# Side-chain choices in a minibinder against a site-specific integrase

The target was a site-specific integrase from Gammaproteobacteria.

Target sequence: MRFAVQSGIIDYNPAQEIAGAVATAKRQHRAALELNRIPELLHRIDHYSGRPLTRLAVELTLLVFIRSSELRFARWSEVDFETAMWTIPGEREPLEGVKHSQRGSKMKTPHLVPLSRQALAILEKIKSMNGNRELIFVGDHDPRKPMSENTVNKALRVMGYDTKTEVCGHGFRTMACSSLIESGLWSRDAVERQMSHQERNSVRAAYIHKAEHLGERRLMLQWWADYLDANREKGVSPFDFGKVNN

Starting binder sequence: DLEDWEMFAPSDEEFAEYDRKLEIIADYLDNYGKKDKSKDIAYYSLRELFDDIDEYRELKAEEEAQ

Folding the sequences together gives this model.
Amino acid sequence: MRFAVQSGIIDYNPAQEIAGAVATAKRQHRAALELNRIPELLHRIDHYSGRPLTRLAVELTLLVFIRSSELRFARWSEVDFETAMWTIPGEREPLEGVKHSQRGSKMKTPHLVPLSRQALAILEKIKSMNGNRELIFVGDHDPRKPMSENTVNKALRVMGYDTKTEVCGHGFRTMACSSLIESGLWSRDAVERQMSHQERNSVRAAYIHKAEHLGERRLMLQWWADYLDANREKGVSPFDFGKVNN
Amino acid sequence: DLEDWEMFAPSDEEFAEYDRKLEIIADYLDNYGKKDKSKDIAYYSLRELFDDIDEYRELKAEEEAQ
């Protein structure tokens, strides 16, 4: 039985629709670096001269590639260091005077985020600075308020990037996703579950929401962190790194 | 970030048309395309774009309701 066998869909040229999708993705306003520039990015992050909390926020965003609102409203109560798991709740207790602070995960159900050893190390460093606060990423002037939604992008601009054409914090998601796919190691479903995209097909939504792929995703997030570390020492493609460290 | 998104946001009709095209591409990858990395990357990139537009609309609606 063939899905989508309709004269209207068949009259489409699927190759042309795919080419159009590639062109649309290239015009998206969320800039992402070419993968061969990852060593450059890591070098500039390592030499960022601004606030330590800001550098750590950039590093964690790269390691877990979640959405800005998912990150900046994070509480220590959401992180389990023993199981190496960050559970982003579907919604959060609002912060007075802070727009959208009730937002949790994009899908409004708990989003499980496995933490690599490198991500845990970043969170431990932040905990030594802000462990007595409710929020992980506190604001510059009032630690009861979250880090600004623009902080990561401002840091990237200080590093010398054009955040409209080269890379922005949200673009880390594209860089991670592309690397994971190029490695050839990870299932499409694990990548989709990690990216936490809203599934628009009701049939797939029923099947996908039943599987977390958490065992694979733990390995995948650890691989990504190790891949980034390898690129600090020497540029390596996702495919080549995947062949050696599979 | 809302300001950056308003530069070139599709209309509601354009968004619906892109959403239908995304389903055609997803069905192609599921049924015919065997692990084509470039098409998978394009699929995920388009998914990101649509999720970003949805989030922009949600945030804008929340601000207008307040």

All structures and changes in binding described here were computed predictions rather than measurements.

## The binder's loop and the middle of helix 3

The first design carried F8R, in the loop after binder helix 1, where F8 had no consistent contact with the target. Predicted binding was essentially unchanged, and F8 was retained. The arginine only grazed target Q28, so neither side chain seemed to contribute much.

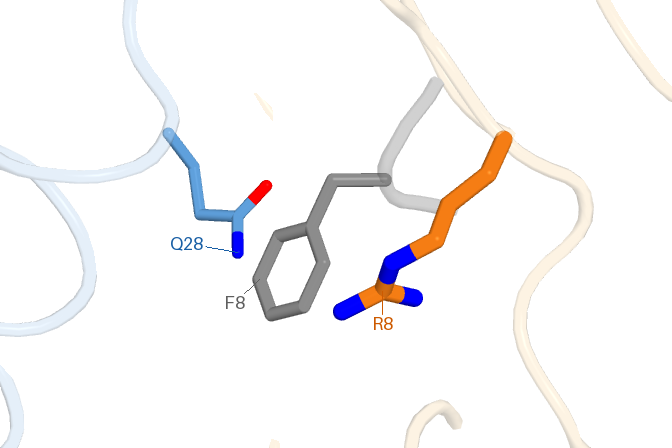
F8R near target Q28, with the old binder overlaid on the new pose, the old side chain in gray, the new one in orange and the target residue in blue. In every panel, a dashed line is a polar contact in that particular model; a bond that most other predictions lack is treated as absent in the text.

E48Y changed a glutamate in binder helix 3 that formed a salt bridge with target R173, hydrogen-bonded to target H170 and H197, and lay against target M195. Predicted binding became far weaker, and the mutation was dropped. The variant could not be placed reliably on the target, leaving its contacts unknown. A bulky, neutral ring probably could not replace a carboxylate among these polar partners.

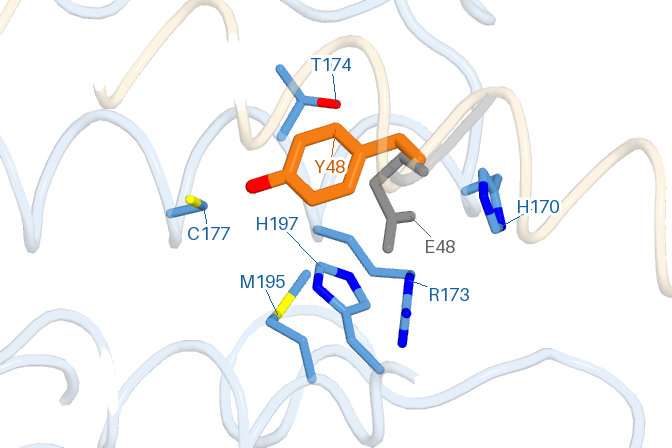
E48Y with target H170, R173, M195 and H197 among the surrounding residues.

Earlier in the same helix, K39R replaced a lysine that rested against target I18. This made little difference to predicted binding, so K39 stayed. Arginine rested on I18 too, suggesting that the hydrocarbon stem of either long side chain could supply the contact.

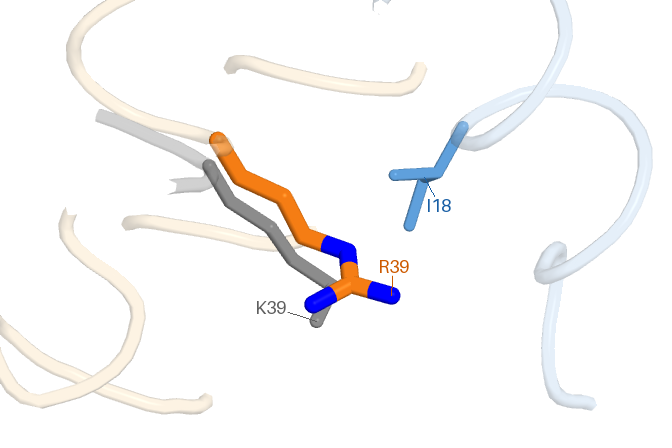
K39R beside target I18.

Y44F removed the hydroxyl from a helix 3 tyrosine that packed against target C177, I181, V191 and E192 and hydrogen-bonded to the backbone of target R188. Predicted binding was stronger, and this became the best design so far.

Phenylalanine gave up the hydrogen bond but kept the packing and extended it to target R188 and H197. Next door, binder Y43 gained a hydrogen bond to target E192. The largely nonpolar pocket may have suited a plain ring better, since burying a hydroxyl costs interactions with water that a hydrogen bond does not always repay.

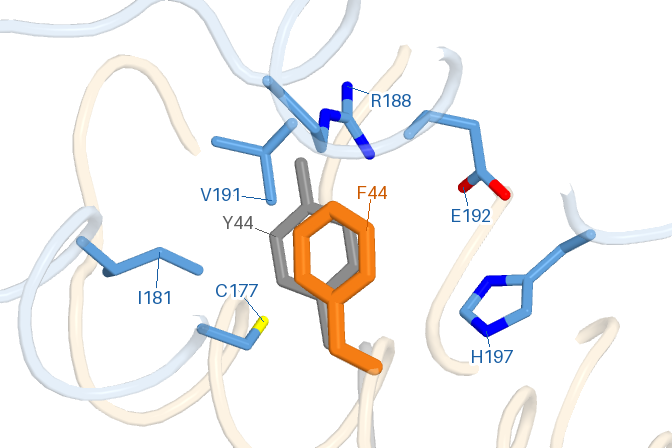
Y44F among target C177, I181, R188, V191, E192 and H197.

With F44 in place, S45A altered the adjacent serine, which sat against target A25. The design was predicted to bind about as well as the best design so far and was not taken forward. Alanine still touched A25, so the serine hydroxyl appeared dispensable.

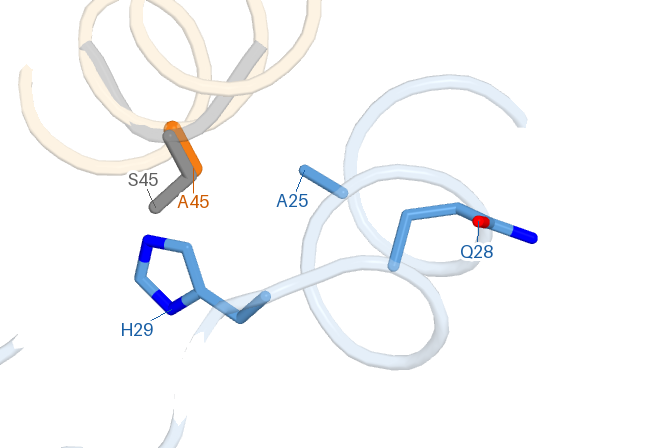
S45A with target A25, Q28 and H29.

## The binder's N-terminal region and the target-facing side of helix 3

D1Q removed the side-chain charge from the binder's first residue, which only brushed target N150 in the best design so far. Predicted binding held level, and D1 remained. Glutamine made glancing contact with target E149 and N150. Removing an acid near E149 might have eased repulsion, but this chain end was probably too loosely engaged for that to matter.

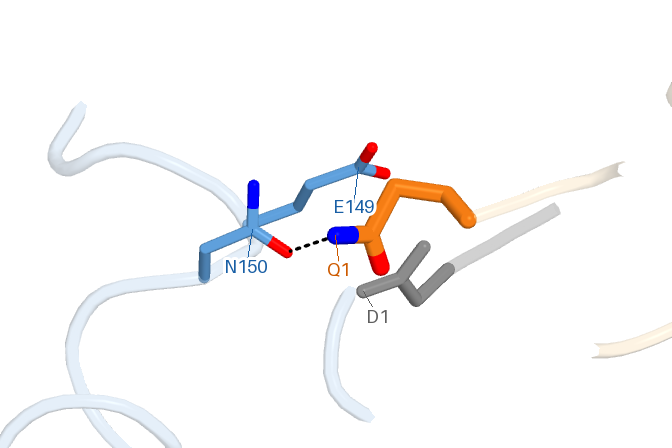
D1Q near target E149 and N150, with the old binder overlaid on the new pose.

E48R reversed the charge of the binder glutamate that bonded to target H170, R173 and H197. The result was much weaker predicted binding, and E48 was kept. No trustworthy arrangement of the complex emerged. Arginine would have brought a positive charge close to R173, but neutral tyrosine had also fared badly. The likely common cause was loss of the carboxylate, perhaps compounded by crowding from a larger side chain.

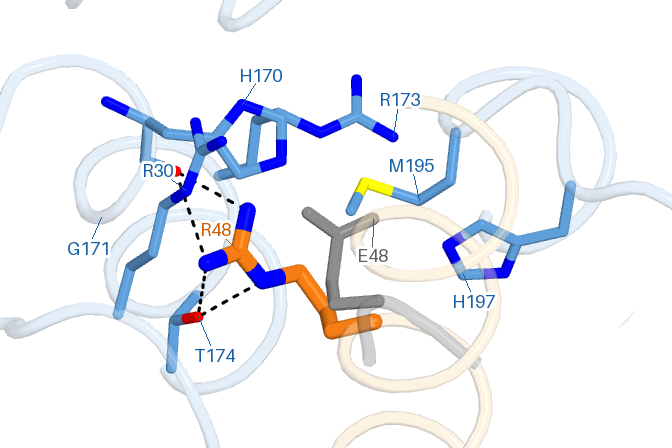
E48R with nearby target residues including R30, H170, R173 and H197.

F8Y added a hydroxyl to the binder's loop phenylalanine, which by now lay against target H29. No appreciable change in predicted binding followed, and the mutation was set aside. Tyrosine merely skimmed target Q28, as arginine had, supporting the view that this position was peripheral.

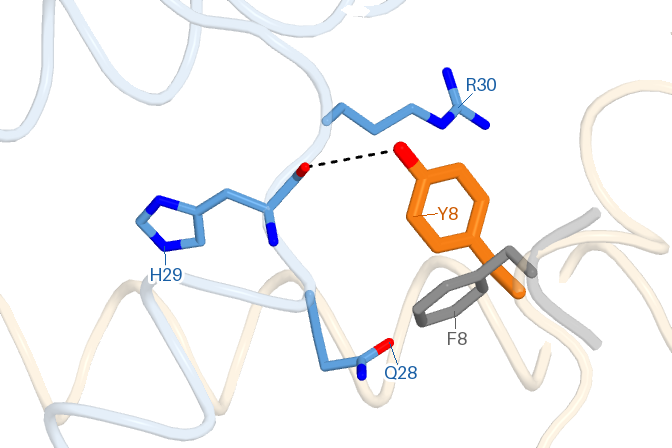
F8Y beside target Q28, H29 and R30.

In binder helix 3, L46K replaced a leucine that packed against target A25. Predicted binding was far weaker than for the best design so far, so leucine stayed. The lysine variant had no dependable bound structure to inspect. Plausibly, its charge was pressed toward a mostly nonpolar stretch of target helix with no partner to compensate for lost water.

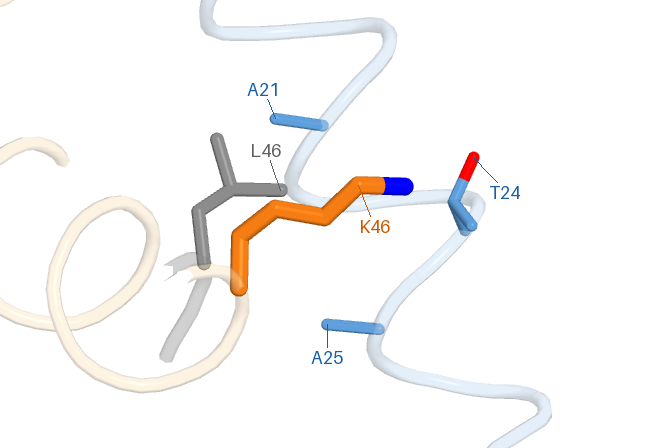
L46K with target A21, T24 and A25.

## The target surface from I181 to R200

F50L exchanged a helix 3 aromatic ring, which leaned on target R200, for a smaller branched side chain. Predicted binding strengthened, and the variant with F44 and L50 became the best design so far.

Leucine still leaned on R200. Elsewhere, binder I41 gained contact with target S178 and binder L49 with target Q28, while some contacts from helices 1 and 2 disappeared. The smaller residue may have let helix 3 settle more closely, although the local contact alone did not explain the gain.

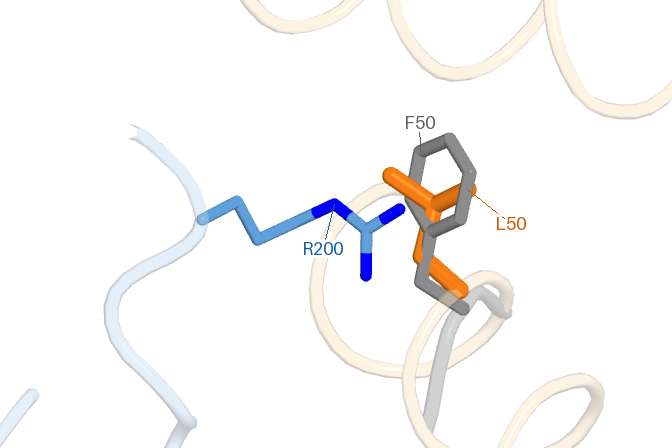
F50L next to target R200.

R47L replaced a helix 3 arginine that formed a salt bridge with target E192, packed against target H197 and hydrogen-bonded to the backbone of target Q198. Predicted binding scarcely moved, and R47 was retained. Leucine lost the polar bonds but lay against target H197 and R200. Nonpolar packing may have offset the loss, or those bonds may have been worth little in competition with water.

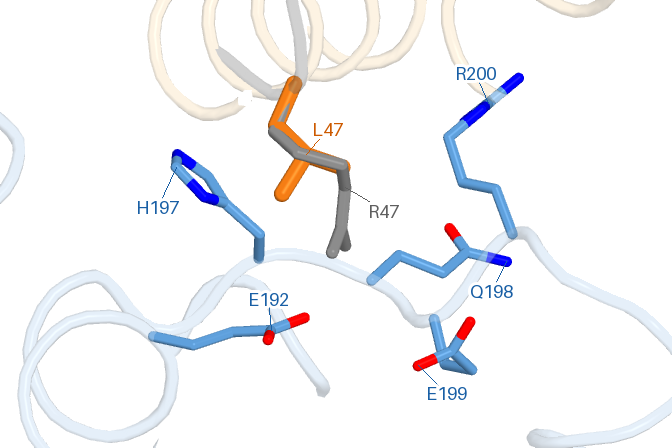
R47L with target E192, H197, Q198, E199 and R200.

Near the beginning of helix 3, D40L changed an aspartate that touched target I181 and formed a salt bridge with target R188. Stronger predicted binding made this the best design so far, with L40 carried forward alongside F44 and L50.

Leucine packed against both I181 and R188, and binder Y43 also came to rest on R188. An arginine offers a hydrocarbon stem as well as a charged tip. Covering that stem and the nearby isoleucine was apparently worth more here than pairing with the charge.

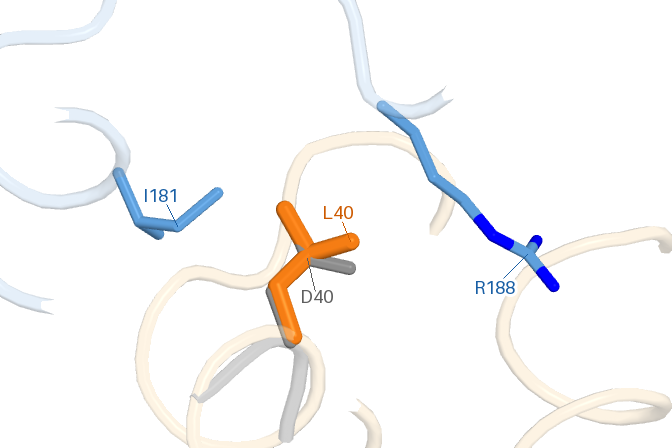
D40L beside target I181 and R188.

In binder helix 2, F15V shortened a phenylalanine that lay against target R200. Binding was predicted to be much the same, and F15 stayed. Valine hardly reached R200, which suggested that the ring's contact had added little.

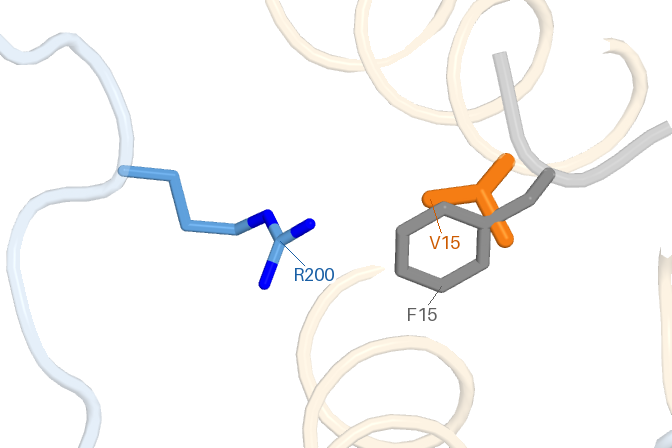
F15V near target R200.

## The target helices bearing H170, I181 and R188

D52G removed a helix 3 side chain that touched and hydrogen-bonded to target H170. Predicted binding remained similar, and the mutation was not adopted. Glycine had no lasting contact with the target, but binder E48 gained packing against target M195 and H197, and binder D51 formed a salt bridge with target K106. These neighbors may have compensated for the missing aspartate.

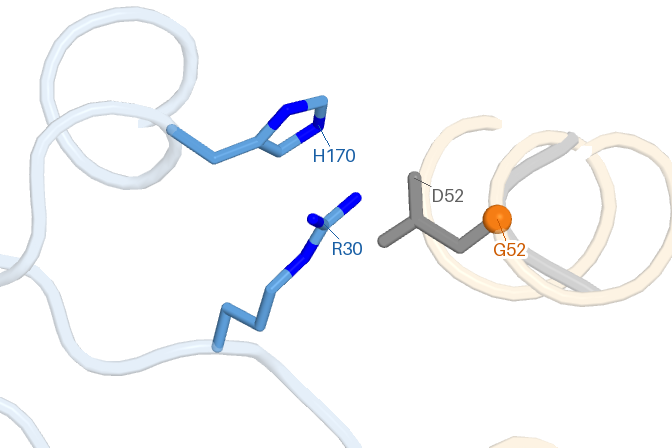
D52G with target R30 and H170.

L40Y put an aromatic ring in place of the binder leucine that rested on target I181 and R188. This weakened predicted binding, so L40 was kept. Tyrosine touched the same residues, but binder S45 lost its hydrogen bond to the backbone of target A25, and the packing of binder E48 shifted from target R173 to M195 and H197. Some of these shifts had also accompanied D52G without harm, so they were not a clear explanation. The larger, more rigid ring may simply have fitted less well than leucine.

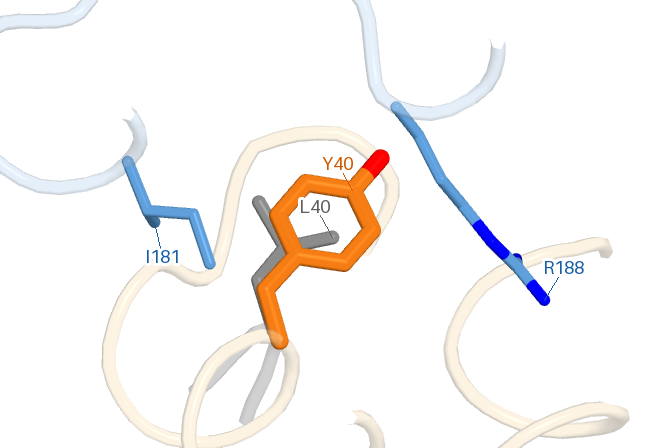
L40Y beside target I181 and R188.

## The interface as a whole

The best design overall combined D40L, Y44F and F50L. Its predicted binding was far stronger than that of the starting design, and its interface was modelled with confidence.

Final binder sequence: DLEDWEMFAPSDEEFAEYDRKLEIIADYLDNYGKKDKSKLIAYFSLRELLDDIDEYRELKAEEEAQ

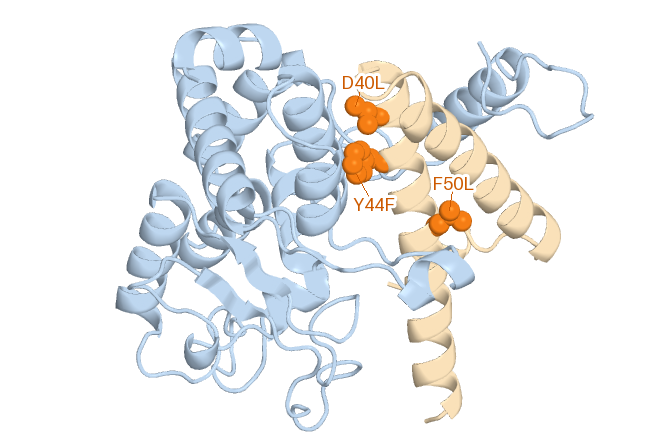
The final complex, with the target in pale blue, the binder in pale orange and the side chains changed by D40L, Y44F and F50L as orange spheres.

The predictions favored an interface built around binder helix 3. Its most sensitive tested positions called for different chemistry: glutamate at 48, facing target H170, R173 and H197, and nonpolar leucine at 46, against target A25. They also favored phenylalanine at 44 in the pocket lined by target C177, I181 and V191, leucine at 40 over target I181 and R188, and leucine at 50 against target R200.

Binder positions 1, 8, 15, 39, 45, 47 and 52 tolerated the mutations tried, even where polar bonds were lost. Binder D30, D51, D54, E58 and E62 paired with basic target residues in the final structure, but their importance went untested.

The choices to avoid, according to the predictions, were tyrosine or arginine at binder position 48, lysine at 46 and, less severely, tyrosine or aspartate in place of leucine at 40. Overall, they favored an acid in the target's histidine and arginine cluster, with suitably sized nonpolar side chains on the neighboring surfaces.